Nanobody variants against 6-carboxy-5,6,7,8-tetrahydropterin synthase

The target is 6-carboxy-5,6,7,8-tetrahydropterin synthase from Lactobacillaceae: MSNKVLTYRLRTFINATHAVRWQGVQGVAHPHTWELILDIQPMTYPQPMKFEDIETVINDSIAVFSGEFLNTVAPFDDINPTLENFAEVLFDILTTALLKISCQLLDLSVGESPTRFINIALAQD

The starting nanobody, numbered sequentially along its chain, is: QLQLVESGGGLVQAGGSMRLSCAASRNSRVNVMGWHRQAPGKQRELVAKIANRATAYADSVKGRFTISRDNTKNTVYLQMNSLKVEDTAVYYCAAFGVKSPDAYWGQGTQVTVSS

Computed backbone of the complex, before any changes:
Amino acid sequence: MSNKVLTYRLRTFINATHAVRWQGVQGVAHPHTWELILDIQPMTYPQPMKFEDIETVINDSIAVFSGEFLNTVAPFDDINPTLENFAEVLFDILTTALLKISCQLLDLSVGESPTRFINIALAQD
Amino acid sequence: QLQLVESGGGLVQAGGSMRLSCAASRNSRVNVMGWHRQAPGKQRELVAKIANRATAYADSVKGRFTISRDNTKNTVYLQMNSLKVEDTAVYYCAAFGVKSPDAYWGQGTQVTVSS
């Protein structure tokens, strides 16, 4: 029995604009190339997955944001489209999509620029 | 070690409802939990999975079965409505480790749907 775990690391991008709200007032709109880095663990032990199949699932699930002003796309028409909130929403969307192909999302990094990332990871005991 | 304790199985008439429960024995974080079933002479198949609030279902049970989780009790539920004779099977609770190859299985609970 191996005590090694296979995970997939994938990178993708969303081109989208956002305007953070300050005390309920919409700020200046800023375009970003948002960078996403995902660590993904298959839950079953099937034959190896093709990267293209995983990439299709990822990209289809986040396509709703591509080329958009986030403030007009649910849920950011209601909640503040901060980096932190965007990362939380993306984590949930990606978790749902990957679960359908029997994968769990272990880790998501979201960058608004090459030097500014936030990371969400599953807690371990 | 993690133990899964199933309850709620039994005999039910077709068209009826039944709720299965599965409690994890530890306050460990379990990301994905779910239900599989095995009918006589068939392979074990997925019924439903849950991770946080995300759910996934086998096509054969969509719209009839609902999986839910109570994180305060480390318990997952399977609400089974509009039961059919073909739902008759041993139902197994499963939990899947984070950054671990291990899967944990309960002993199973029999669900029998009579016509």

Every binding outcome here is judged from predicted structures, so structures and outcomes alike are computed, not measured.

1. How would binding shift if the nanobody took on R29L and V32L? In CDR1, R29 rests on target A123 and makes a backbone hydrogen bond to D125, while V32 sits against target M43, L99 and Q104. Prediction: It would likely weaken. No reliable pose emerges; leucine may be too long for the space valine fills, though either edit could be responsible.

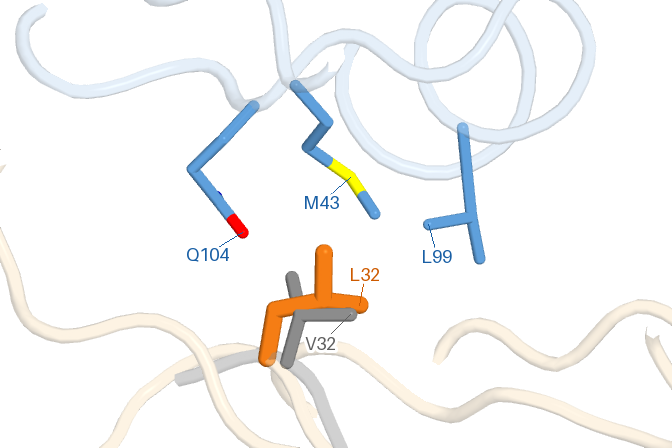
V32L beside target M43, L99 and Q104, with the old side chain gray, the new one orange and target residues blue. In every panel, a dashed line is a polar contact in that particular model; some don't hold up in repeat predictions, and the text doesn't count them.

2. Do I50M and K99P help or hurt? I50 in CDR2 grazes target L99; K99 in CDR3 lies against target L106 and Q124, with a backbone hydrogen bond to Q41. Prediction: They hurt, and the starting design remains the parent. The binding geometry is uncertain, but proline lacks an amide hydrogen and might disrupt the backbone pairing.

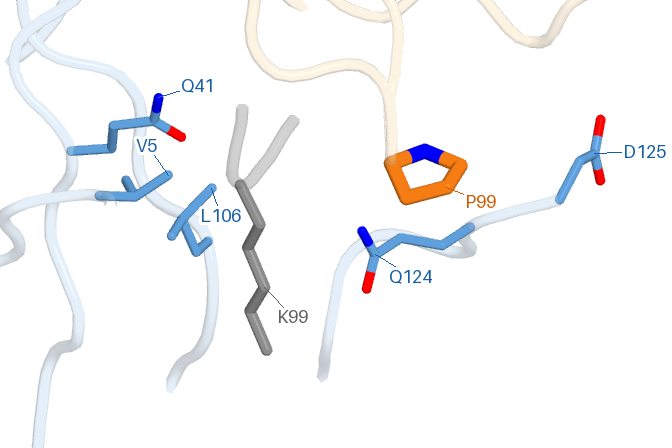
K99P laid onto the parent's pose, near target Q41, L106 and Q124.

3. How do G97K and K99R affect the bound state? G97 has a backbone hydrogen bond to target Q104, and K99 meets target Q41, L106 and Q124. Prediction: It is stabilised, and this variant becomes the parent. K97 trades the glycine's bond for a salt bridge to target D125. R99 keeps the lysine's contacts and adds a salt bridge to target D39, while binder P101 settles against target V5. Pairing with these acids probably explains the gain, although neither edit is tested alone.

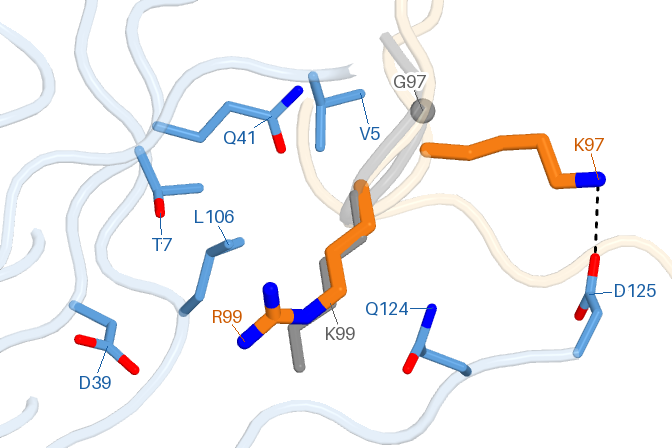
G97K and K99R with target D39, Q41, L106, Q124 and D125.

4. Would A51L with P101Q be a step forward or backward? A51 touches L99 on a target helix, and P101 touches target V5. Prediction: A long step backward. The complex cannot be modelled with confidence. Leucine may crowd the helix, or glutamine may loosen a CDR3 shape that proline holds.

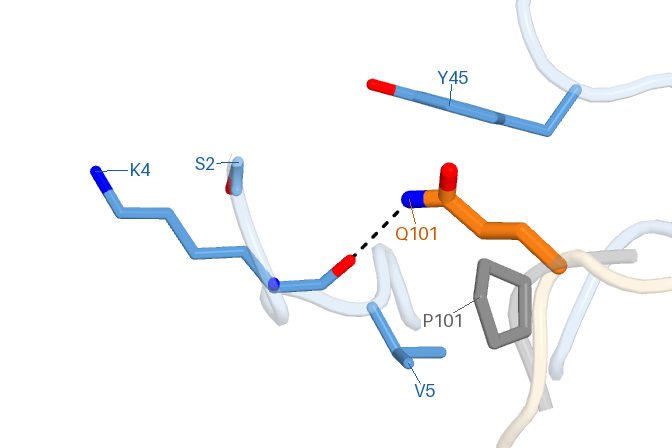
P101Q near target S2, K4 and V5.

5. Would dropping I50F with V98M from the panel mean missing a better binder? I50 only brushes target L99, while V98 rests on target L122 and Q124. Prediction: No, binding declines sharply. There is no dependable pose to explain why, though both replacements may need more room than is available.

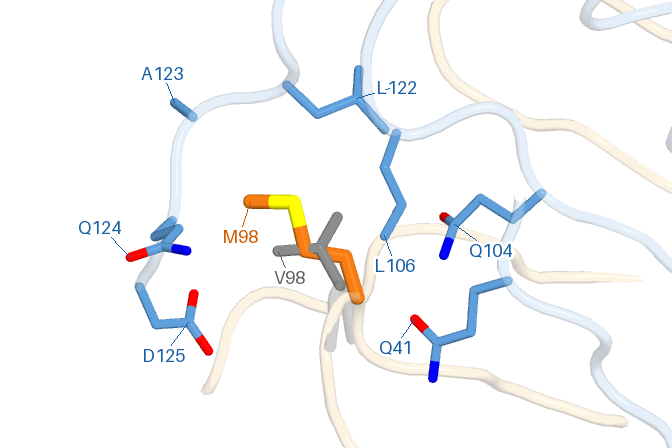
V98M among target L106, L122 and Q124.

6. How would binding shift with N31Y and I50V? N31 hydrogen-bonds to target Q104 and nestles against it and L122; I50 skims target L99. Prediction: It would likely weaken greatly. The nanobody's placement is unresolved. A tyrosine ring plausibly cannot reproduce asparagine's short polar contact, but I50V may also contribute.

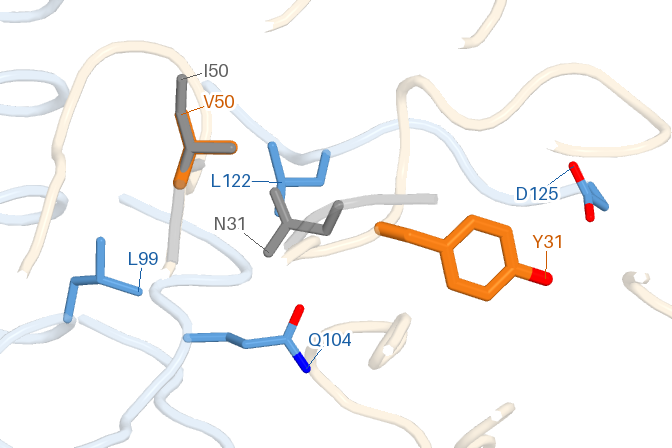
N31Y and I50V laid onto the parent's pose, with target L99, Q104 and L122.

7. Does R29I help or hurt? R29 lies along target A123 and Q124, with a backbone hydrogen bond to D125. Prediction: Neither, so the parent stays. I29 keeps those contacts and also leans on target D125, suggesting that arginine's charge is dispensable here.

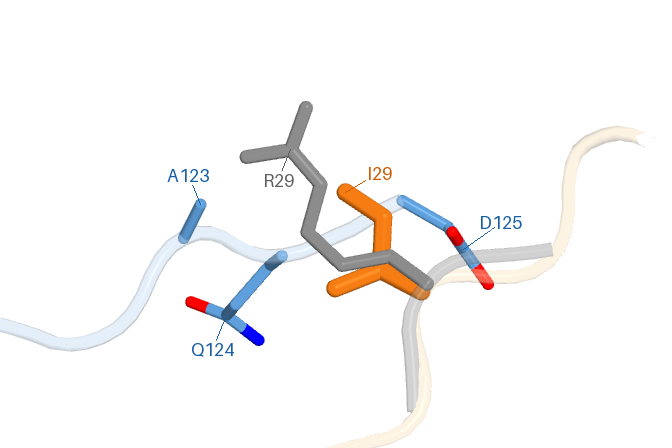
R29I beside target A123, Q124 and D125.

8. What do A51Y and S100W do to the bound state? A51 sits against target L99, and S100 makes a backbone hydrogen bond to target Q41. Prediction: It is strongly destabilised. No trustworthy pose results. Large rings replacing small side chains could keep the nanobody away from the target's helix, its strand, or both.

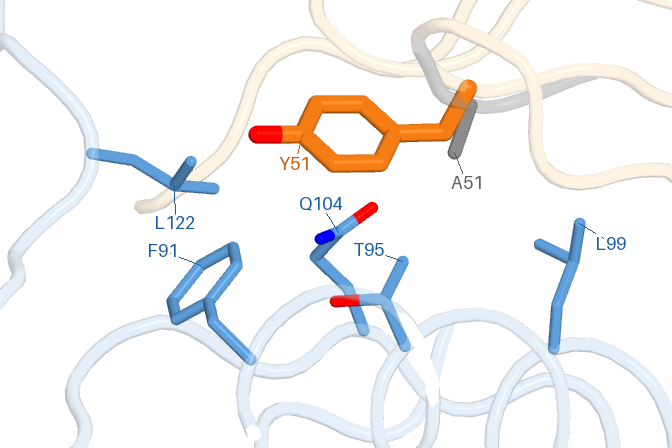
A51Y with target F91, T95 and L99.

9. Would R29M with A54T be a step forward or backward? R29 contacts the target's tail, A123 to D125, and A54 lies on target T95 and T96. Prediction: Backward, by a wide margin. The pose is uncertain. Since position 29 tolerates isoleucine, suspicion falls on branched threonine crowding the target helix, but no variant isolates it.

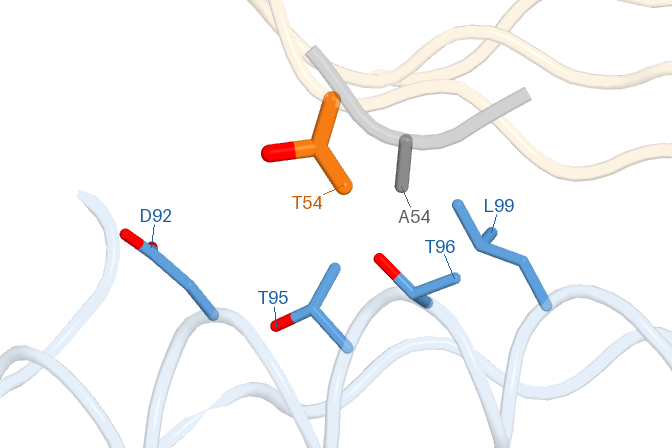
A54T near target D92, T95, T96 and L99.

10. Would leaving out K97E with R99N mean missing a better binder? K97 pairs with target D125, and R99 pairs with target D39 while also contacting Q41, L106 and Q124. Prediction: No, binding falls steeply. No convincing complex forms in the model. Neither replacement can make a salt bridge to an aspartate, and glutamate would probably repel target D125.

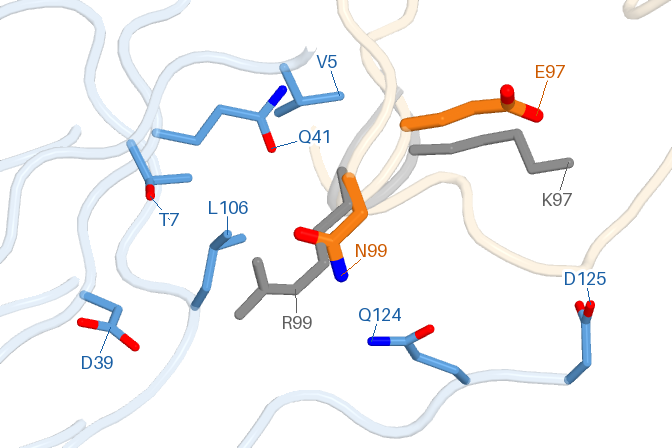
K97E and R99N with target D39, Q41 and D125.

11. How would binding shift if the nanobody took on V98P? V98 touches target L122 and Q124. Prediction: It would probably strengthen greatly, and this variant becomes the parent. P98 retains only the contact with target L122, so contacts do not explain the gain. Proline may hold CDR3 in a shape that presents the neighbouring K97 and R99 to their acidic partners.

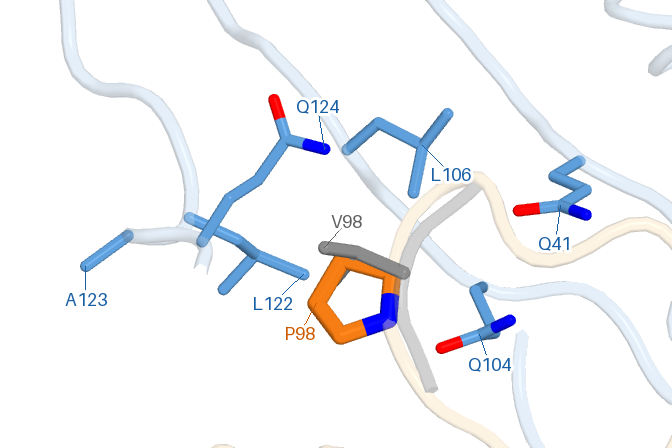
V98P among target L106, L122 and Q124.

12. Does S28N help or hurt? S28 in CDR1 makes only glancing contact with target D125. Prediction: Neither, and the edit is not kept. N28 is just as peripheral, which likely explains the indifference. Binder A56 picks up a contact with target K100, to no evident benefit.

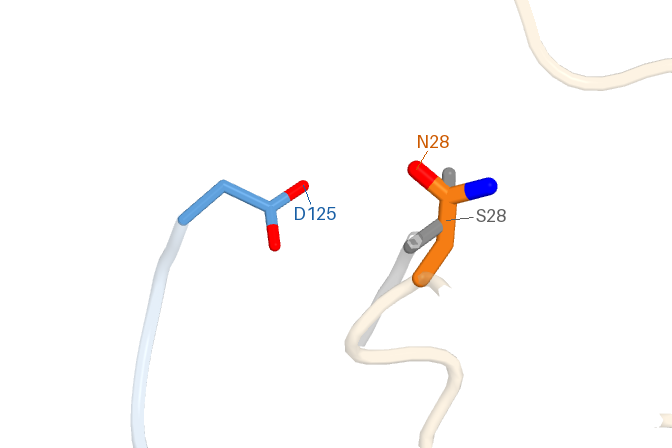
S28N beside target D125.

13. How do N27H and S100N affect the bound state? N27 grazes target D125, and S100 has its backbone hydrogen bond to target Q41. Prediction: It is essentially unaltered, and the parent stays. H27 remains at the margin and N100 keeps the bond, presumably because a backbone interaction does not require serine's hydroxyl.

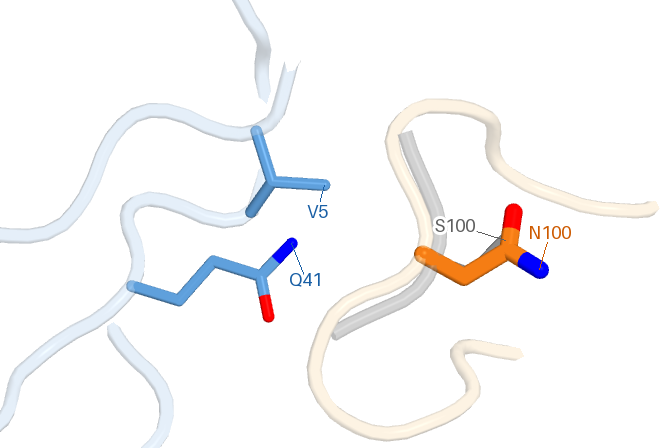
S100N with target V5 and Q41.

14. Would D102P be a step forward or backward? D102 in CDR3 scarcely reaches target S2. Prediction: A large step backward. P102 makes no consistent target contact, but so small a loss hardly explains the result. Proline here may force an unsuitable bend on the loop.

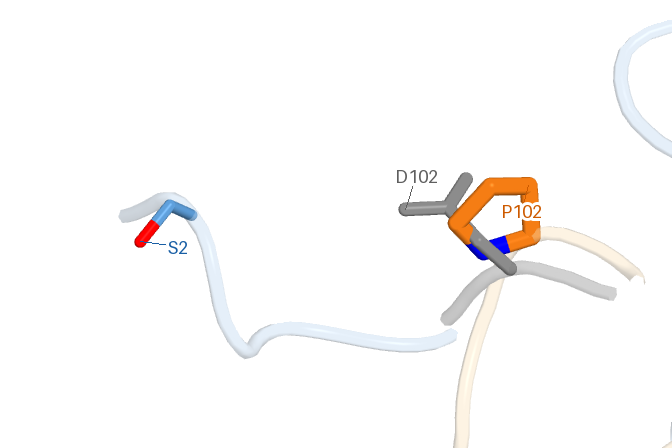
D102P near target S2.

15. Would skipping R29I, now on the parent carrying P98, mean missing a better binder? R29 lies against target A123, Q124 and D125, with a backbone hydrogen bond to the last. Prediction: No, it binds about the same, and the parent stays. I29 reproduces all these contacts, again suggesting that they do not depend on charge.

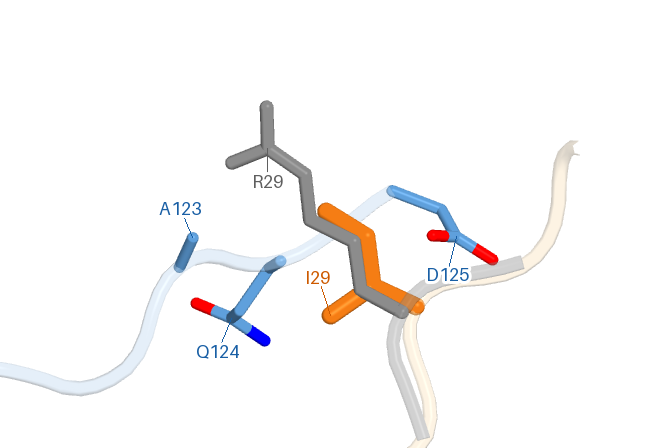
R29I alongside target A123, Q124 and D125.

16. How would binding shift with R29I and S100V together? R29 runs along target A123 to D125, and S100 bonds through the backbone to target Q41. Prediction: It would probably strengthen, and this variant becomes the parent. Because R29I alone is neutral, the gain points to S100V, by itself or in combination. The contacts are unchanged and offer no explanation, but valine's preference for an extended backbone may steady the pairing with the target strand.

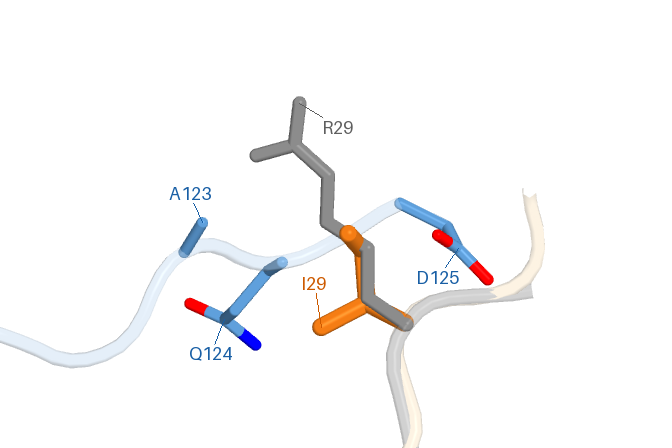
R29I with target A123, Q124 and D125.

17. Do N31W and T55I help or hurt? N31 hydrogen-bonds to target Q104 and touches L122, while T55 in CDR2 brushes target L99. Prediction: They hurt badly. W31 loses the bond and the packing, merely skimming target Q104 and D125, whereas I55 stays marginal. The loss therefore seems likelier to come from position 31.

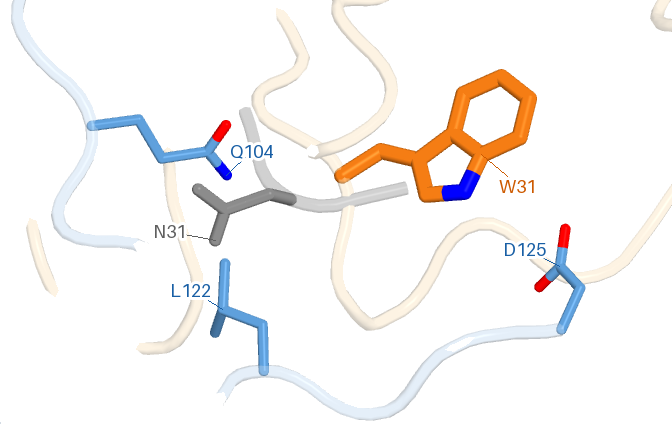
N31W near target Q104, L122 and D125.

18. What do N27H and N31F do to the bound state? N27 lightly touches target D125; N31 fits against target Q104 and L122, hydrogen-bonding to the former. Prediction: It is destabilised. H27 stays peripheral, and F31 presses on target T95, Q104 and L122 without the hydrogen bond. As N27H appears harmless in variant 13, the ring's packing probably fails to repay the lost bond.

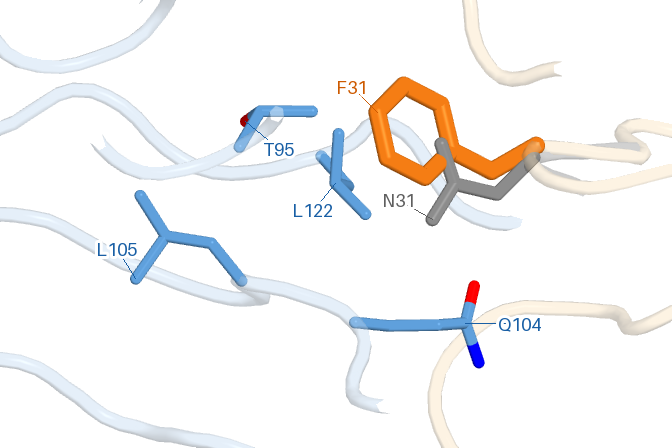
N31F among target T95, Q104 and L122.

19. Would N31T with R99G be a step forward or backward? N31 bonds to target Q104; R99 forms a salt bridge to target D39 and contacts Q41, L106 and Q124. Prediction: Backward, with much weaker binding. No pose is reliable. Glycine removes the side chain needed for the salt bridge and packing, and threonine may not reach target Q104, but their effects cannot be separated.

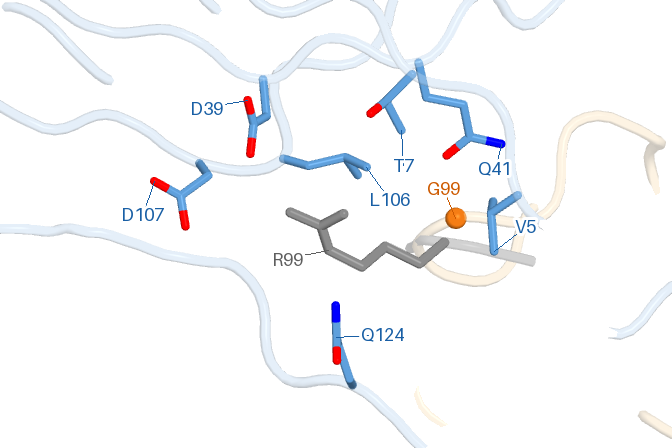
R99G with target D39, Q41, L106 and Q124.

The best design overall is variant 16, which carries R29I, G97K, V98P, K99R and S100V. Its interface is modelled with confidence, and it is predicted to bind far better than the start.

Its sequence is: QLQLVESGGGLVQAGGSMRLSCAASRNSIVNVMGWHRQAPGKQRELVAKIANRATAYADSVKGRFTISRDNTKNTVYLQMNSLKVEDTAVYYCAAFKPRVPDAYWGQGTQVTVSS

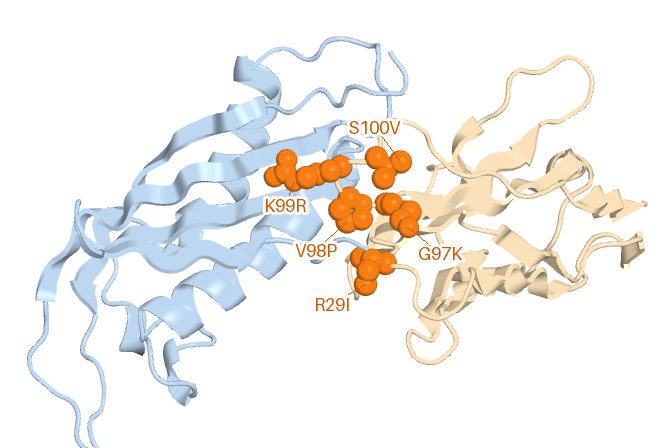
The whole final complex, with the target pale blue, the nanobody pale orange and side chains that differ from the start as orange spheres.

Against this target, the predictions favour a CDR3 that offers positive charge on a restrained backbone. Binder K97 and R99 pair with target D125 and D39, with proline between them resting on target L122. Binder positions 99 and 100 make backbone bonds to target Q41, and valine appears the best residue tried at 100. In CDR1, the models prefer a compact hydrogen-bonding asparagine at 31, facing target Q104, while 29 accepts arginine or isoleucine.

The rest of the modelled interface keeps small side chains at binder V32, A51 and A54, against target M43, L99 and T96, and keeps P101 against the target's N-terminus. Binder K49 hydrogen-bonds to target L99 and S102, and binder F96 covers target M43, though neither is varied.

The predictions argue against removing the CDR3 positive charges, placing aromatic rings at binder position 31, or putting proline at 102. Proline at 99, replacements at 50 or 101, and extra bulk at 32, 51 or 54 also look unfavourable. Of these warnings, only the one for D102P rests on a single edit; the others are inferred from pairs.